Fitting a minibinder to a DUF4390 protein

A tryptophan sat in a helical patch of the target, a DUF4390 domain-containing protein from Gammaproteobacteria, among greasy side chains and near a set of charged strands. Against this site, a script tried substitutions in a 66-residue minibinder, each round building on the best design so far, the current lead. All structures and binding changes were computed, and none was measured in the lab.

Target sequence: MRTQADIRLASQTGSNQCPSLKHPAGGVYFIYFLLLCSTFTLSPEAFAEEKGIMIVRVSDYQQDNTLLLDSESLFHLPEQVKQAIHHEIPLNFKTEIRLLEETRWMGMTFQRTRFDLEYYTRLYAYGVNHHYVLYNTRNNKVQTFETLESALQTLGTLRAFPIAHLAELHPEQRYTLEMKISLDRWKLPAPLIIESFMDPDWHLESDWFESIIETPKSWQ

Starting binder: NEEYRKEYEKEFLKQYQKALEVLPKLLQKIAESGGGEENEELMDDARKMVELMVDMLKEYIKYSSQ

Structure prediction before any mutation:
Amino acid sequence: MRTQADIRLASQTGSNQCPSLKHPAGGVYFIYFLLLCSTFTLSPEAFAEEKGIMIVRVSDYQQDNTLLLDSESLFHLPEQVKQAIHHEIPLNFKTEIRLLEETRWMGMTFQRTRFDLEYYTRLYAYGVNHHYVLYNTRNNKVQTFETLESALQTLGTLRAFPIAHLAELHPEQRYTLEMKISLDRWKLPAPLIIESFMDPDWHLESDWFESIIETPKSWQ
Amino acid sequence: NEEYRKEYEKEFLKQYQKALEVLPKLLQKIAESGGGEENEELMDDARKMVELMVDMLKEYIKYSSQ
Repeated sequence: MRTQADIRLASQTGSNQCPSLKHPAGGVYFIYFLLLCSTFTLSPEAFAEEKGIMIVRVSDYQQDNTLLLDSESLFHLPEQVKQAIHHEIPLNFKTEIRLLEETRWMGMTFQRTRFDLEYYTRLYAYGVNHHYVLYNTRNNKVQTFETLESALQTLGTLRAFPIAHLAELHPEQRYTLEMKISLDRWKLPAPLIIESFMDPDWHLESDWFESIIETPKSWQ
Repeated sequence: NEEYRKEYEKEFLKQYQKALEVLPKLLQKIAESGGGEENEELMDDARKMVELMVDMLKEYIKYSSQ
């Protein structure tokens, strides 16, 4: 026997299920907030949430009058993003590298950009067996891989990357090397562009990695 | 075919409604930012989203005029 109370209770729970501005009752919404917080704290995202791209190390060194960079970065792609690659959707990763020169004037620190370099590396799957391809737009280098993991490991590795000639740098000057890697969501196919701004799985971006370089007097 | 035309219009409305949800969120983040590089990136994203929405409308109007 169903009563009118079941209908009226559903109406009351309907208000509780959809937070309404009409009835900002603290007690009911507070209980829902506590229940929501409980489910959120049990979420795997709260336990294992990591940035999708993390720059682990950046090392600078000199060779042949050139300031060079080595770096290692880790890529953790969400499953949805991996599936997009397997459906032959190309991903474009932007690498930004800056060299900032520190200047002091009357006790104030001023930074000037000496070099600001960016380039893209396109990652896509190809063929029936899903070979993976990296295309680097800076040097037009194409590399193929049989696994996504090896492609991502290569994508995350820079070796002997030229930043500047030492003759362009000043001795006894402080420079800051900054590096960032991100997925360019605006280079996705159009239907995915909009979705990528709604779904955080597509927001793949490292923090700016900063390293201070102090030039020795021997730089001439 | 009328069935294909209805499906195209349905998909267009779905995508356009998603863009209408994204753009206000970008504008809110711009209003909350204190300036600097984050603000510039958000403003660039908002501009590109508006451009995408305009392009979607142009394509829809072109399709509907055929």

That tryptophan, W186, met D45, K48 and M49 on the binder's second helix. The binder's A19, L52 and M56 touched the target's I194, while V22 lay against the target's F197 and M198. Binder residues K18, E37 and E41 formed salt bridges with the target's E195, R98 and K180, respectively.

With E37R and M49L in round one, the binder was expected to bind less tightly. The arginine faced the like charge of the target's R98, although it reached E178 and W208. The leucine kept the target's W186 but lost F197, which the binder's L26 picked up in a shifted pose. The starting design remained the current lead.

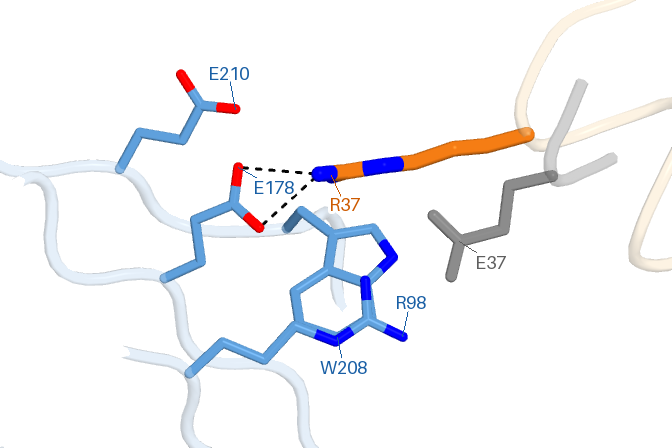
E37R, with the old side chain in gray, the new one in orange and target residues R98, E178, W208 and E210 in blue. These views use one predicted model apiece and draw its polar contacts as dashes; the text counts only contacts that most of the models share.

Round two combined K18R, A19I and K48A, and predicted binding went sharply downward. No reliable pose emerged. Isoleucine may have crowded the target's I194, and alanine probably could not reach W186 as lysine had.

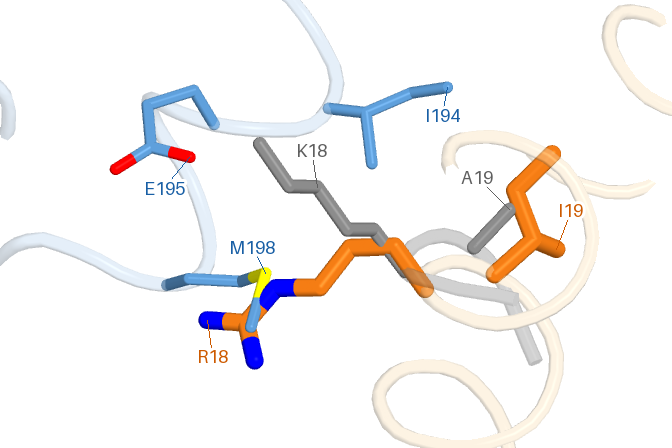
K18R and A19I, overlaid on the earlier pose near target residues I194, E195 and M198.

Applied to the current lead in round three, A19V and D45M strongly disfavored modelled binding. The binder's placement became uncertain. Methionine could hardly replace aspartate's hydrogen bond to the target's W186, and valine added a branch where alanine had fitted against I194.

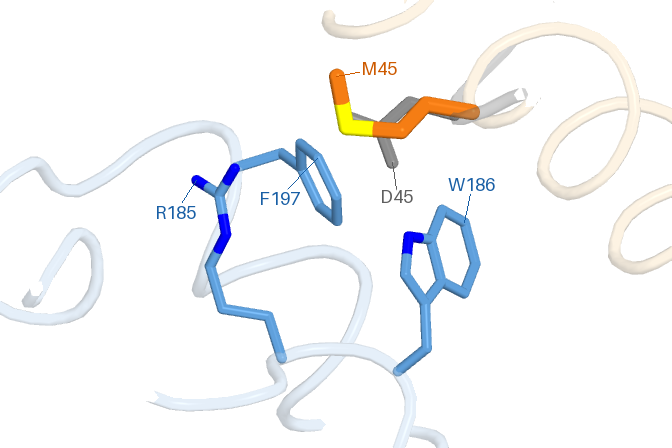
D45M, overlaid on the earlier pose near target residues R185, W186 and F197.

Introducing A19L and K48M in round four greatly lowered predicted affinity, leaving no trustworthy contacts. A larger residue had again replaced A19, suggesting little room beside the target's I194, though that change never came alone.

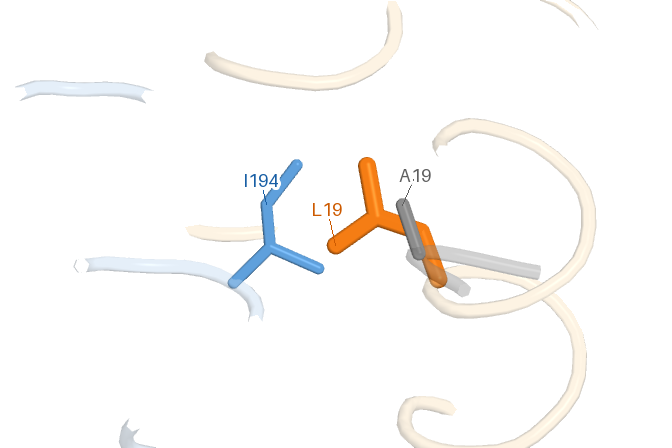
A19L beside the target's I194.

With Q15Y, E37M and M49Y in round five, much weaker binding was expected, and the complex was poorly defined. Methionine lacked the charge to pair with the target's R98, and a rigid tyrosine may have fitted badly where flexible M49 had touched W186 and F197.

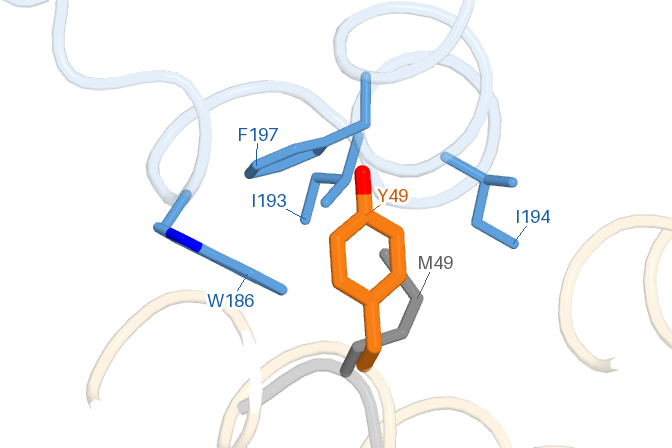
M49Y, overlaid on the earlier pose near target residues W186, I193, I194 and F197.

Round six brought E37N and D45H, and the binding prediction fell steeply. There was no dependable structure, but both substitutions removed acids that had partners on the target: a salt bridge to R98 and a hydrogen bond to W186.

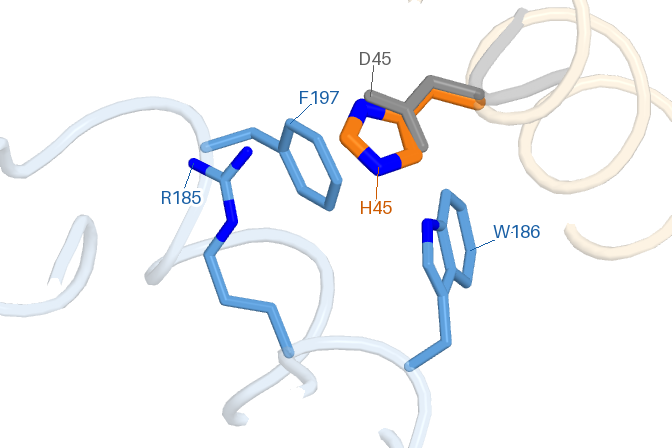
D45H, overlaid on the earlier pose near target residues R185, W186 and F197.

In round seven, K18L, E37D and K48V weighed heavily against computed binding, and the pose was unresolved. Leucine could not form a salt bridge with the target's E195, while the shorter aspartate and valine may have fallen short of R98 and W186.

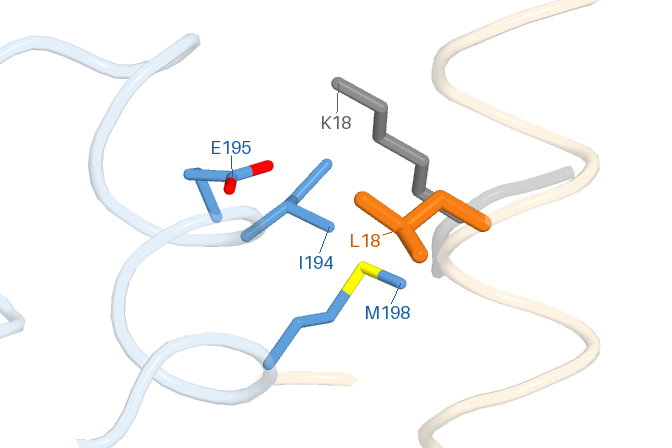
K18L, overlaid on the earlier pose near target residues I194, E195 and M198.

Introducing E11Y, E37R and K62E in round eight raised predicted affinity. E11 had lacked a steady partner, but tyrosine rested on the target's P191, a common pairing of aromatic ring and proline. R37 traded the salt bridge with the target's R98 for one with E178, and lay against W208 and, despite their like charges, R98. The binder's L52 also gained contact with W186, while position 62 stayed free.

Since E37R had also appeared in round one's setback, the tyrosine was a tempting explanation, but no variant isolated it. All three substitutions were carried into the current lead.

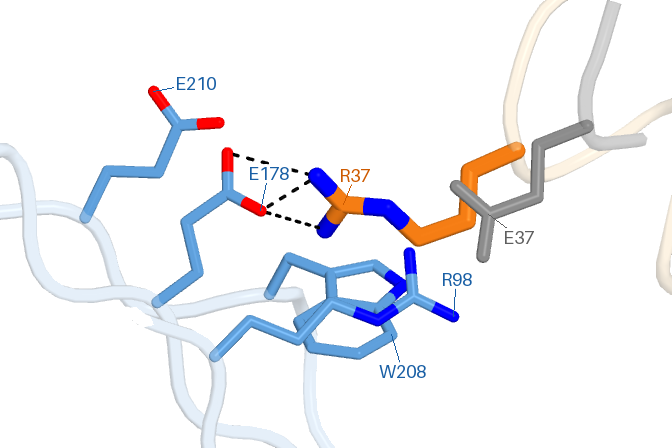
E37R among target residues R98, E178, W208 and E210.

With R37F, K48T and L52G in round nine, the binder was expected to hold far less tightly, and it could not be placed reliably. Phenylalanine offered no charge for the target's E178, and glycine removed a side chain spanning W186 and I194, perhaps loosening the binder's helix too.

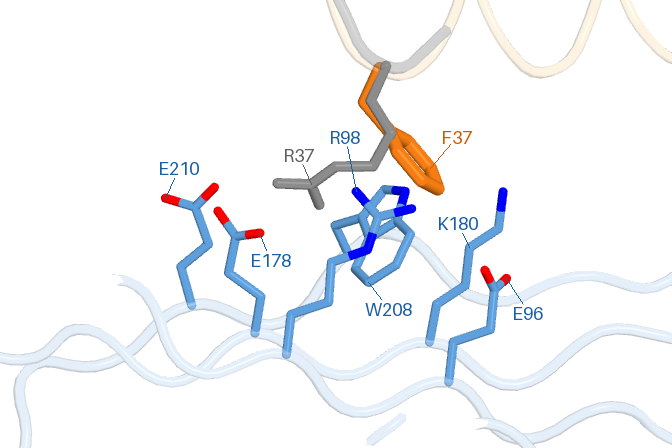
R37F, overlaid on the earlier pose near target residues including R98, E178 and W208.

For V22S, E41S and M56F in round ten, the predicted direction was steeply down, with no convincing pose. The serines gave up a greasy partner for the target's F197 and M198 and an acid for K180. Phenylalanine may have been too bulky beside I194.

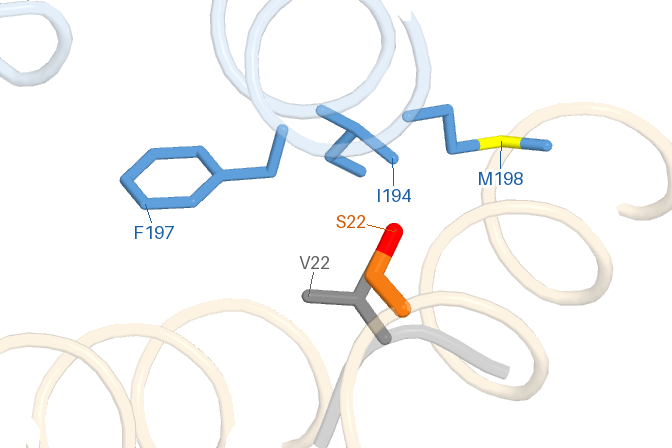
V22S beside target residues I194, F197 and M198.

Applied in round eleven, K18E and R37T disfavored modelled binding. E18 still touched the target's M198 but lost the bridge to E195, and T37 lost E178 and only grazed W208. The missing charge pairs plausibly explained the decline.

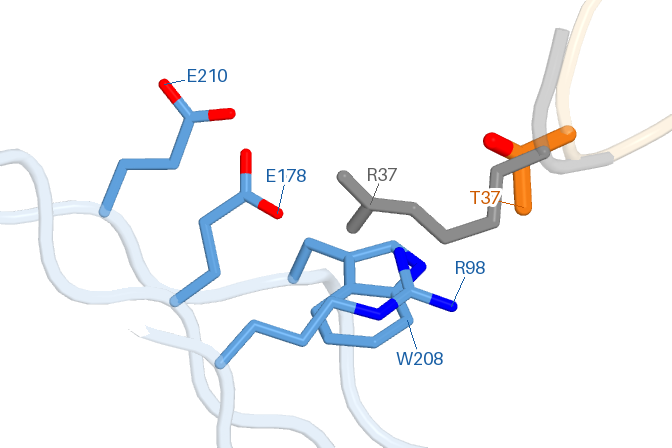
R37T among target residues R98, E178, W208 and E210.

Introducing R37Y and D45Q in round twelve cut predicted affinity sharply. Tyrosine kept none of arginine's steady contacts. Glutamine still touched the target's W186, but without the hydrogen bond or the contact with F197. The binder shifted, and its L52 exchanged W186 for the target's I193, suggesting that aspartate had helped position the helix.

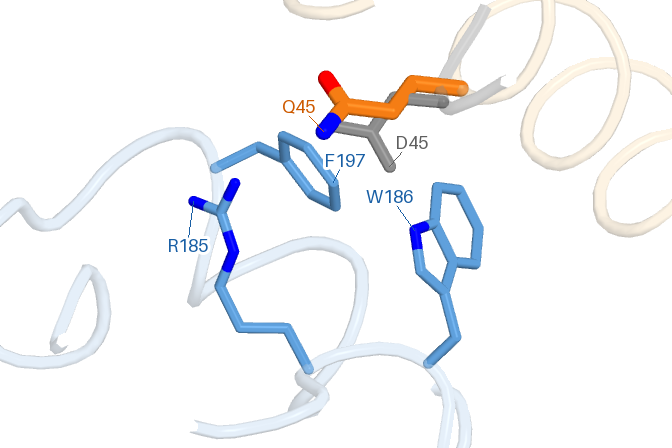
D45Q beside target residues R185, W186 and F197.

With Q15M, R37Q and M56N in round thirteen, far looser binding was expected, and no clear arrangement emerged. Glutamine lacked the charge for the target's E178, and short, polar asparagine seemed a poor replacement for methionine against I194.

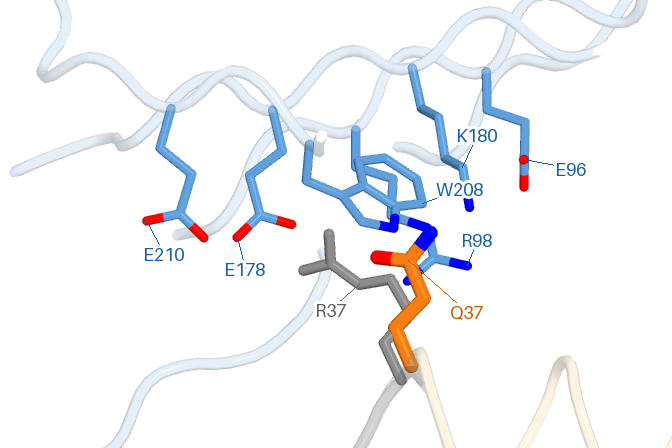
R37Q, overlaid on the earlier pose near target residues including R98, E178 and W208.

Round fourteen paired Y16M with K48R, and predicted binding moved upward. Position 16 had no steady target contact before or after, and arginine lay against the target's W186 as lysine had. Arginine's flat, charged end can stack well on tryptophan, but the contacts did not explain the gain. Both substitutions joined the current lead.

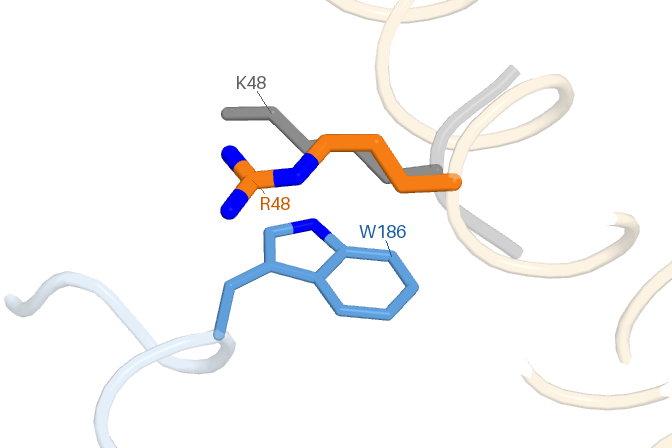
K48R beside the target's W186.

Applied to that design in round fifteen, E9R and Q15W disfavored computed binding. In the current lead, Q15 made a hydrogen bond to the backbone of the target's P191. Tryptophan replaced it with packing against P191 and I194, and the binder's L26 reached F197, apparently without making up the loss. Position 9 had no steady partner either way.

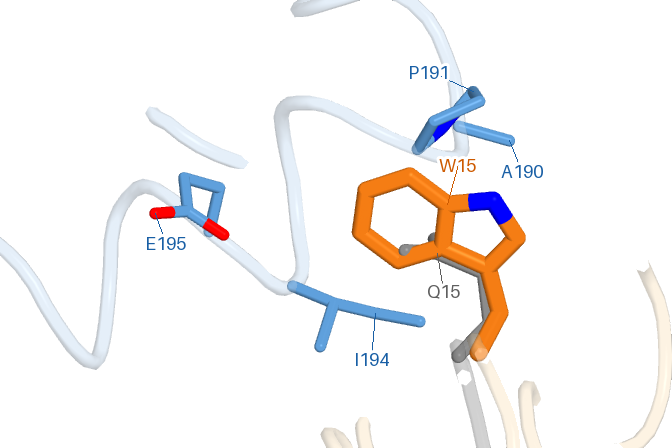
Q15W beside target residues A190, P191, I194 and E195.

Introducing Q15W, L20G and R37E in round sixteen lowered predicted affinity greatly, and the pose moved. W15 touched the target's P191 without the hydrogen bond. E37 regained the bridge to R98 but gave up arginine's contacts with the target's E178, E210 and W208. Glycine, though off the interface, may have weakened the first helix.

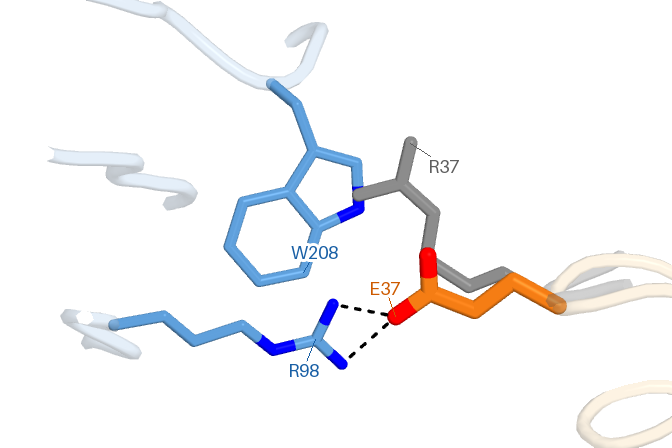
R37E near target residues R98 and W208, with the old binder overlaid on the new pose.

With N1S, Q15W and V50S in round seventeen, the binder was expected to bind much less tightly. W15 again swapped a hydrogen bond for packing against the target's P191 and I194, and the binder's Y11 lost P191. Positions 1 and 50 had no steady target contacts, so any effect there was probably indirect.

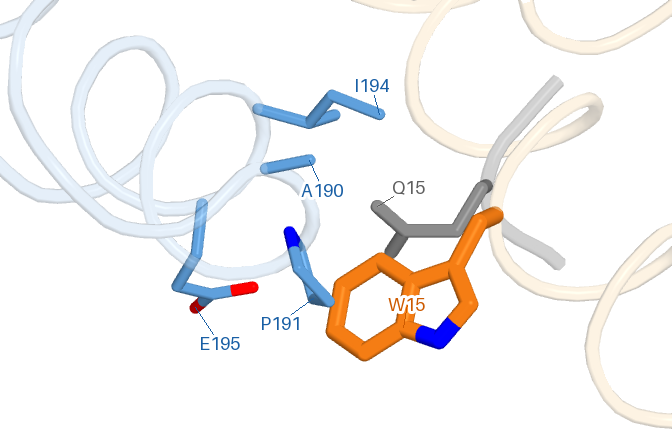
Q15W among target residues A190, P191, I194 and E195.

The best design overall came from round fourteen. It carried E11Y, Y16M, E37R, K48R and K62E, had a confidently modelled interface, and was predicted to bind better than the start.

Final binder: NEEYRKEYEKYFLKQMQKALEVLPKLLQKIAESGGGRENEELMDDARRMVELMVDMLKEYIEYSSQ

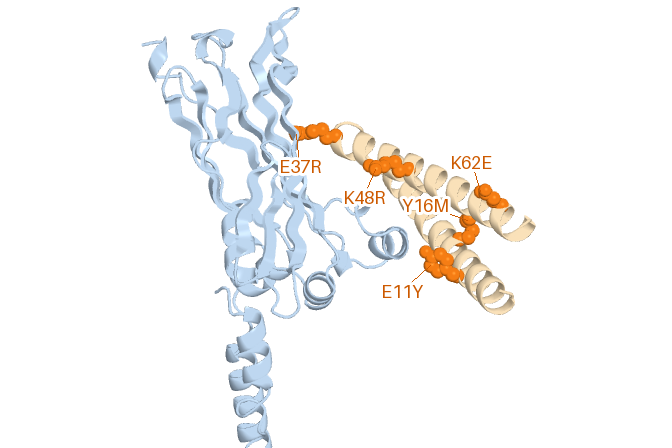
The final complex, with the target in pale blue, the binder in pale orange and side chains that differ from the start as orange spheres.

The predictions favored a binder that surrounded the target's W186 with a hydrogen-bonding aspartate at 45, a long positive side chain at 48, and hydrophobic M49 and L52. Small A19 and greasy V22 and M56 covered the target's I194, F197 and M198, while an aromatic ring at 11 and a hydrogen-bond donor at 15 met P191. The favored charges were K18 for the target's E195, E41 for K180, and R37 for E178 and E210.

Because substitutions always came in groups, each preference remained an inference. Taken together, the predictions argued against enlarging binder position 19, putting tryptophan at 15, replacing D45, dropping salt bridges, or exchanging hydrophobic helix residues for glycine or small polar ones.